The target is a bacterial HMA domain-containing protein.

Target sequence: MSNLELKVSGMNCMHCVKRVEKALLELPGIKEVKVDLQTGMVSLDKPDDLSLDEIKAAIKEAGYQVES

Starting nanobody, numbered sequentially along the chain: QVQLQESGGGLVAAGGSLRLSCAASGNIFRIIAWGWYRQAPGKERELVASIEDDGGTEYADSVKGRFTISRDNAKNTVYLAMASLKPEDTAVYYCAAVFDYSEDSNPGRLHLKKYWGQGTQVTVSS

Each structure and effect described here comes from a computed assessment of the interface, not from measurement.

The first design is Ile32Val + Arg109Asp. In the binder, Ile32 of CDR1 only grazes target Lys22, while Arg109 of CDR3 lies against target Asp36 and forms a salt bridge with it. The pair is expected to hurt greatly, and no reliable complex emerges. Placing one carboxylate beside another could cause repulsion, although the shorter side chain at 32 may also contribute. The starting nanobody remains the parent sequence.

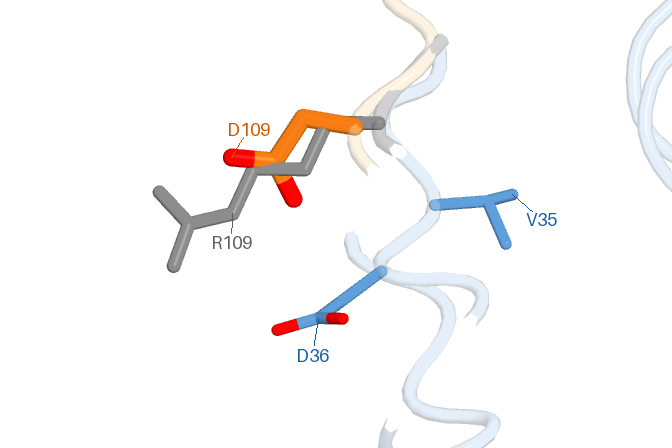
Arg109Asp beside target Val35 and Asp36, with the old side chain in gray, the new one in orange and target residues in blue. In every panel, a dashed line is a polar contact in that particular model; the text counts only contacts that most of the models share.

Leu112Ile alters a CDR3 residue that rests on target Glu21 and Leu25, with backbone hydrogen bonds to Glu21 and Val33. This design is expected to be a weaker binder and is set aside. Isoleucine keeps the packing but loses the bond to Glu21, and binder Leu110 loses contact with target Lys18 and Glu21. Branching next to the backbone probably disturbs how the loop sits.

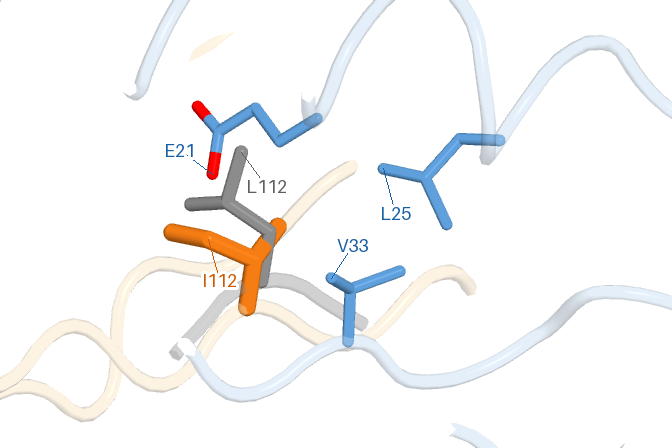
Leu112Ile with target Glu21, Leu25 and Val33.

Arg109Val + Leu112Tyr replaces both the arginine paired with target Asp36 and that same leucine. The combination is predicted to boost binding and becomes the parent sequence. Val109 packs against target Lys34 and Asp36, while Tyr112 retains leucine's contacts and also reaches target Lys18. Valine favors extended backbones, which may suit a segment running along a target strand. Neither replacement can be credited alone, but the salt bridge at 109 appears dispensable.

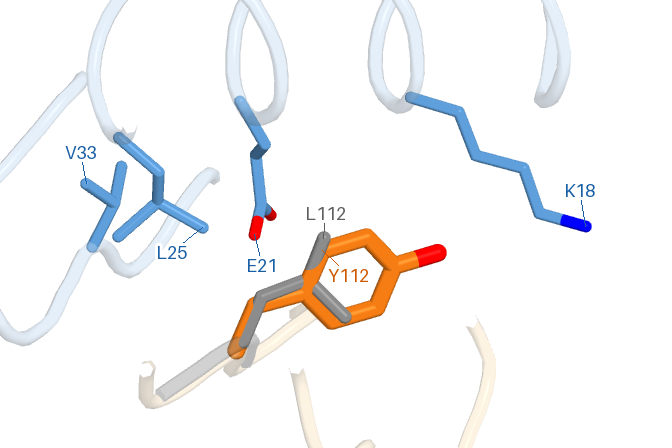
Leu112Tyr with target Lys18, Glu21, Leu25 and Val33.

Next comes His111Arg + Tyr112Phe. In CDR3, His111 hydrogen bonds to target Glu32 and lies against Glu32 and Lys34, and Tyr112 covers target Lys18, Glu21 and Leu25. The change is expected to hurt, so it is dropped. Phenylalanine preserves tyrosine's contacts, whereas arginine loses Glu32 and brings a positive charge close to Lys34. That makes position 111 the likelier cause.

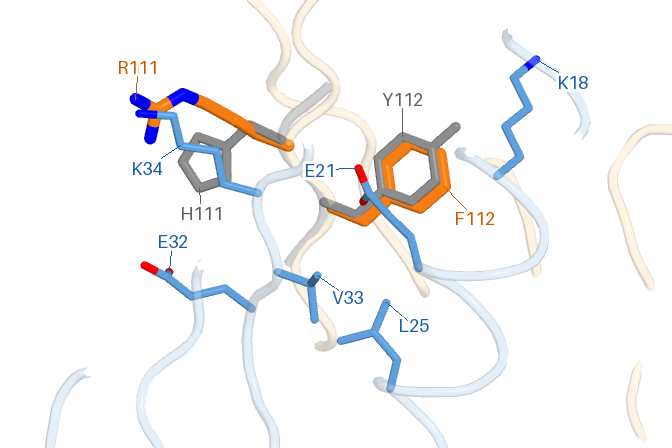
His111Arg + Tyr112Phe among target Lys18, Glu21, Leu25, Glu32, Val33 and Lys34.

Lys114Tyr replaces a CDR3 residue with several roles. The lysine packs on target Leu25 and hydrogen bonds to its backbone, forms a salt bridge with target Glu26, and pairs backbone to backbone with target Lys31. Binding is predicted to diminish sharply, and the lysine stays. The model finds no convincing placement for this binder, so lost charge and added bulk are both possible explanations.

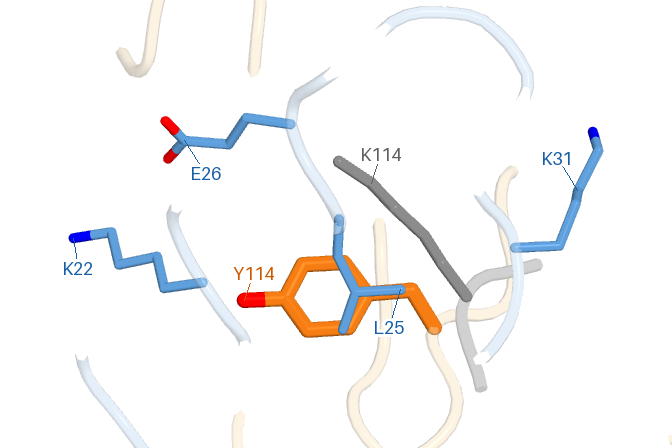
Lys114Tyr near target Lys22, Leu25, Glu26 and Lys31.

Lys114Trp puts a larger ring in place of the same lysine, between target Leu25, Glu26 and Lys31. A much weaker binder is expected, and the parent sequence is kept. Again there is no dependable complex, suggesting that this spot accommodates aromatic rings poorly.

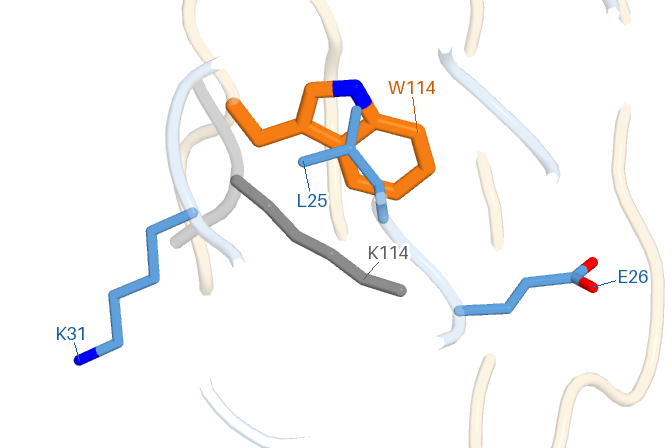
Lys114Trp near target Leu25, Glu26 and Lys31.

Lys114Ile exchanges the lysine, and its charge pairing with target Glu26, for a compact hydrocarbon side chain. Predicted binding is essentially unchanged, and the replacement is not adopted. Isoleucine packs against target Leu25 and Lys31 and keeps the backbone bond to Lys31, although binder His111 loses its packing on target Glu32. Nonpolar contact can apparently compensate for the salt bridge, so the aromatic results probably reflect size or shape more than charge.

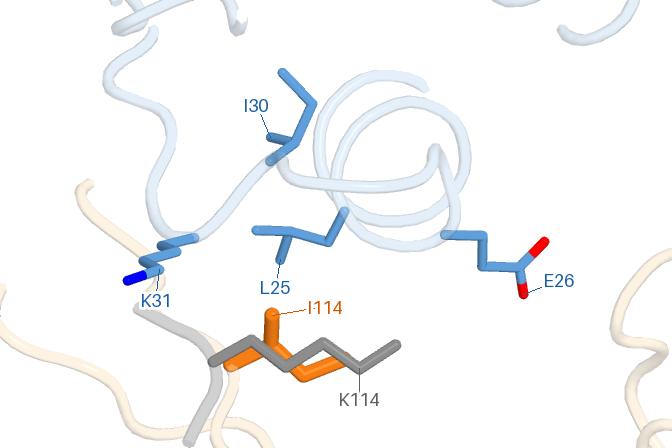
Lys114Ile with target Leu25, Glu26, Ile30 and Lys31.

Gly108Ser + Tyr112His changes two CDR3 positions. Gly108 makes a backbone hydrogen bond with target Leu37, and Tyr112 lies across target Lys18, Glu21 and Leu25. Together the replacements are expected to hurt badly, and neither is kept. Without a trustworthy complex, the cause is uncertain: serine may restrict a backbone shape that glycine allows, or histidine may be too polar beside Leu25.

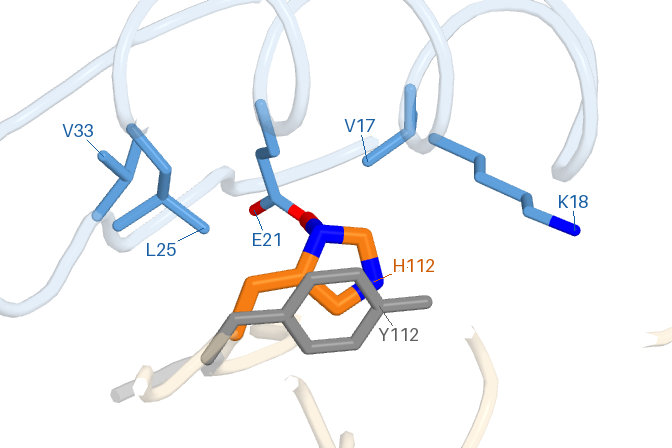
Tyr112His with target Val17, Lys18, Glu21, Leu25 and Val33.

In Val98Ile + Tyr112Leu, both original CDR3 residues touch target Leu25, and the tyrosine also contacts target Lys18 and Glu21. This design is expected to be a stronger binder and takes over as the parent sequence. Ile98 still packs on Leu25, and the restored Leu112 keeps both backbone bonds but no longer reaches Lys18. That lysine now forms a salt bridge with binder Asp53. Removing the ring may give Lys18 room to pair, and isoleucine may fit more snugly against Leu25, but the two effects cannot be separated.

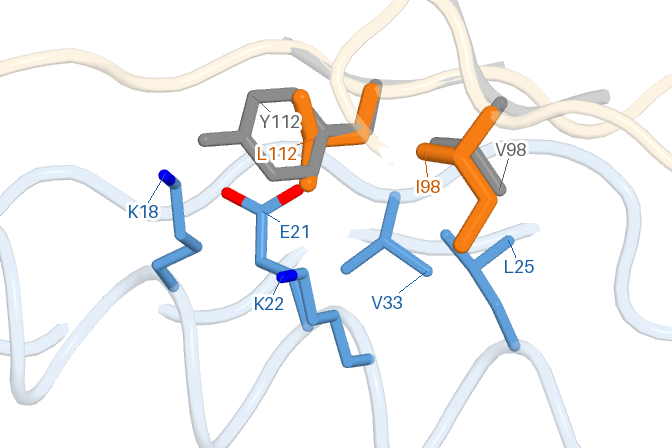
Val98Ile + Tyr112Leu among target Lys18, Glu21, Lys22, Leu25 and Val33.

Asp53Tyr + His111Tyr replaces the CDR2 aspartate paired with target Lys18 and the histidine bonded to target Glu32. The prediction is for greatly diminished binding, leaving the parent sequence in place. No reliable complex is obtained. Two polar interactions are disturbed at once, and either loss, or the bulk of the rings, could be responsible.

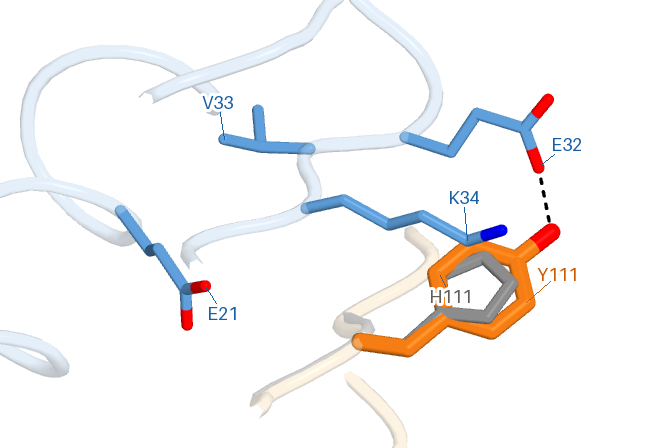
His111Tyr with target Glu21, Glu32, Val33 and Lys34.

His111Phe + Lys114Asn involves the same histidine, over target Glu32 and Lys34, and the lysine that meets target Leu25 and Glu26. This design is expected to bind far more weakly and is discarded. Its position on the target is unresolved. Phenylalanine's ring cannot make histidine's hydrogen bond, and asparagine offers neither lysine's charge nor isoleucine's nonpolar surface, so both may contribute.

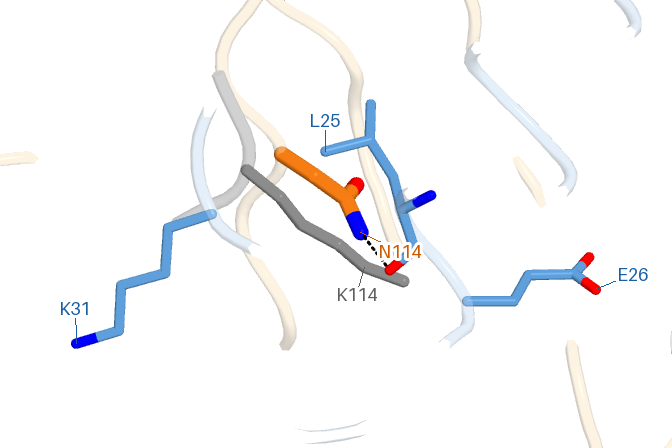
Lys114Asn near target Leu25, Glu26 and Lys31.

The next design is Ala33Leu + Leu110Arg. Binder Ala33, in CDR1, has no consistent contact with the target. Leu110, in CDR3, nestles among target Met14, Val17, Lys18 and Glu21 and pairs with the backbone of Val35. The replacements are predicted to diminish binding and are not carried forward. Leu33 reaches target Lys22, and Arg110 gains a salt bridge with Glu21 but leaves Lys18. Meanwhile, binder Val109 loses target Asp36, and Leu112 loses its backbone bond to Glu21. The new salt bridge may come at the expense of the neighboring contacts, though Leu33 could share the blame.

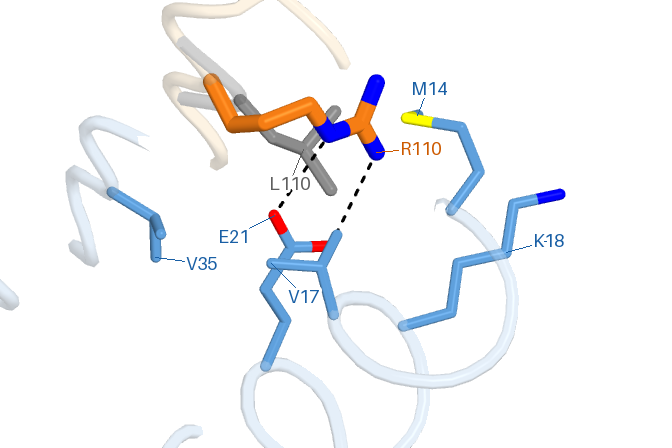
Leu110Arg with target Met14, Val17, Lys18, Glu21 and Val35.

Leu110Pro + Lys114Arg replaces the leucine bonded to the backbone of target Val35 and the lysine paired with target Glu26. It is expected to hurt severely, so the parent sequence stands. The model cannot place this binder with confidence. Proline has no backbone NH and bends an extended chain, making it the more plausible cause, but arginine at 114 is not tested alone.

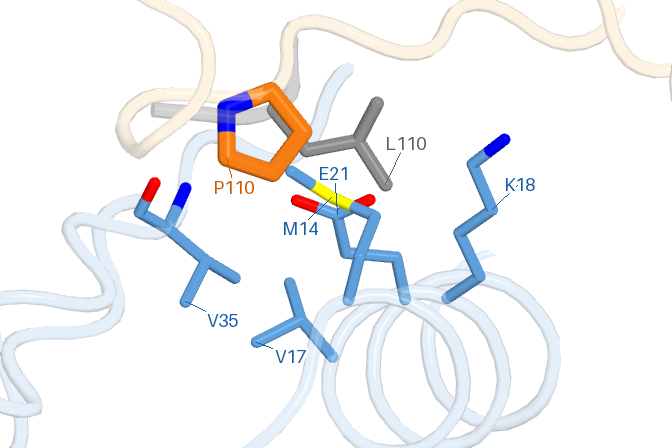
Leu110Pro with target Met14, Val17, Lys18, Glu21 and Val35.

Ala33Glu lengthens and charges the CDR1 side chain that has no steady target partner. This replacement is expected to help, and the design becomes the parent sequence. Binder Glu33 forms a salt bridge with target Lys22, which also pairs with binder Glu52. The attraction apparently outweighs the nearby negative charge of target Glu26. Because it is the only change, the predicted gain belongs to this replacement.

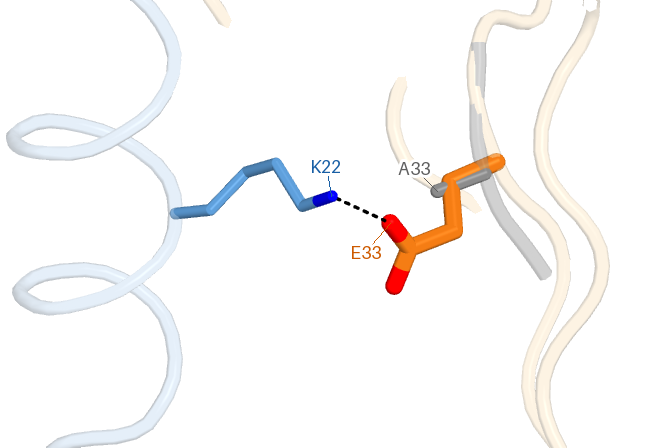
Ala33Glu with target Lys22.

Glu33Met + Asp53Glu replaces that partner of target Lys22 and extends the CDR2 aspartate, which now only brushes target Lys18. A weaker binder is expected, and both replacements are set aside. Met33 finds no steady contact, and Glu53 still hardly reaches Lys18. Binder Asp100 pairs with that lysine, but binder Arg30 also brings a like charge near it. Leu110 trades target Lys18 and Glu21 for Met14, and Val109 loses target Lys34. Losing the salt bridge at 33 is the simplest explanation, though the shifted packing may matter too.

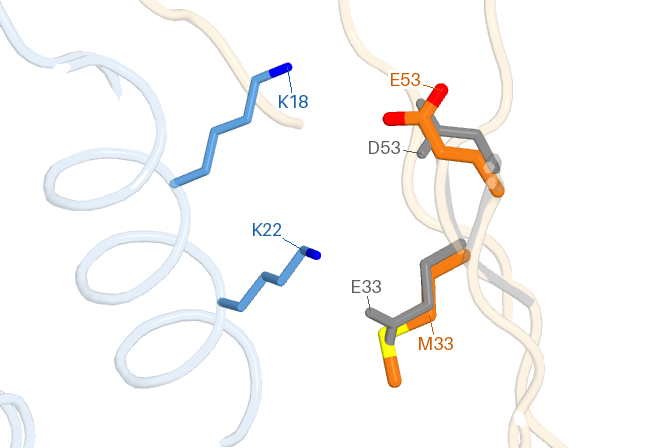
Glu33Met + Asp53Glu near target Lys18 and Lys22.

Ile32Tyr enlarges a CDR1 residue that, in this parent sequence, makes only slight contact with target Lys18. It is predicted to diminish binding greatly and is not retained. Tyr32 packs against Lys18, and binder Glu33 no longer sits close to target Glu26. Neither change looks harmful, so the contacts do not explain this result.

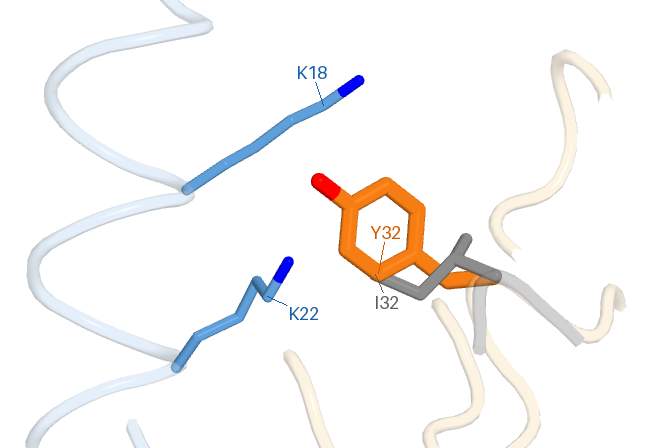
Ile32Tyr near target Lys18 and Lys22.

The best design overall carries Ala33Glu + Val98Ile + Arg109Val. It has a confidently modelled interface and is expected to be a much stronger binder than the starting nanobody.

Final sequence: QVQLQESGGGLVAAGGSLRLSCAASGNIFRIIEWGWYRQAPGKERELVASIEDDGGTEYADSVKGRFTISRDNAKNTVYLAMASLKPEDTAVYYCAAIFDYSEDSNPGVLHLKKYWGQGTQVTVSS

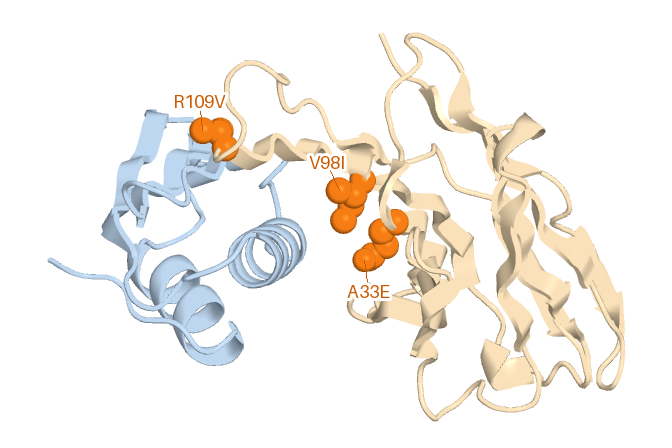
The whole final complex, with the target in pale blue, the binder in pale orange and side chains that differ from the start as orange spheres.

The predictions favor an extended CDR3 running along the target's strand, with binder positions 108, 110, 112 and 114 bonded to the backbones of target Leu37, Val35, Val33 and Lys31. Leucines at 110 and 112 cover the neighboring helix, and Ile98 adds nonpolar contact with target Leu25. An aromatic ring can also fit at 112. On the strand, the favored combination is Gly108, Val109 against target Lys34 and Asp36, and His111 bonded to target Glu32. Position 114 accepts lysine or isoleucine. Acidic side chains at binder positions 33 and 52 complement target Lys22, while framework Tyr37 hydrogen bonds to target Glu26.

The predictions argue most directly against tyrosine at binder position 32, isoleucine at 112 and aromatic rings at 114. Paired replacements also suggest avoiding aspartate at 109, proline or arginine at 110, and larger substitutes for His111.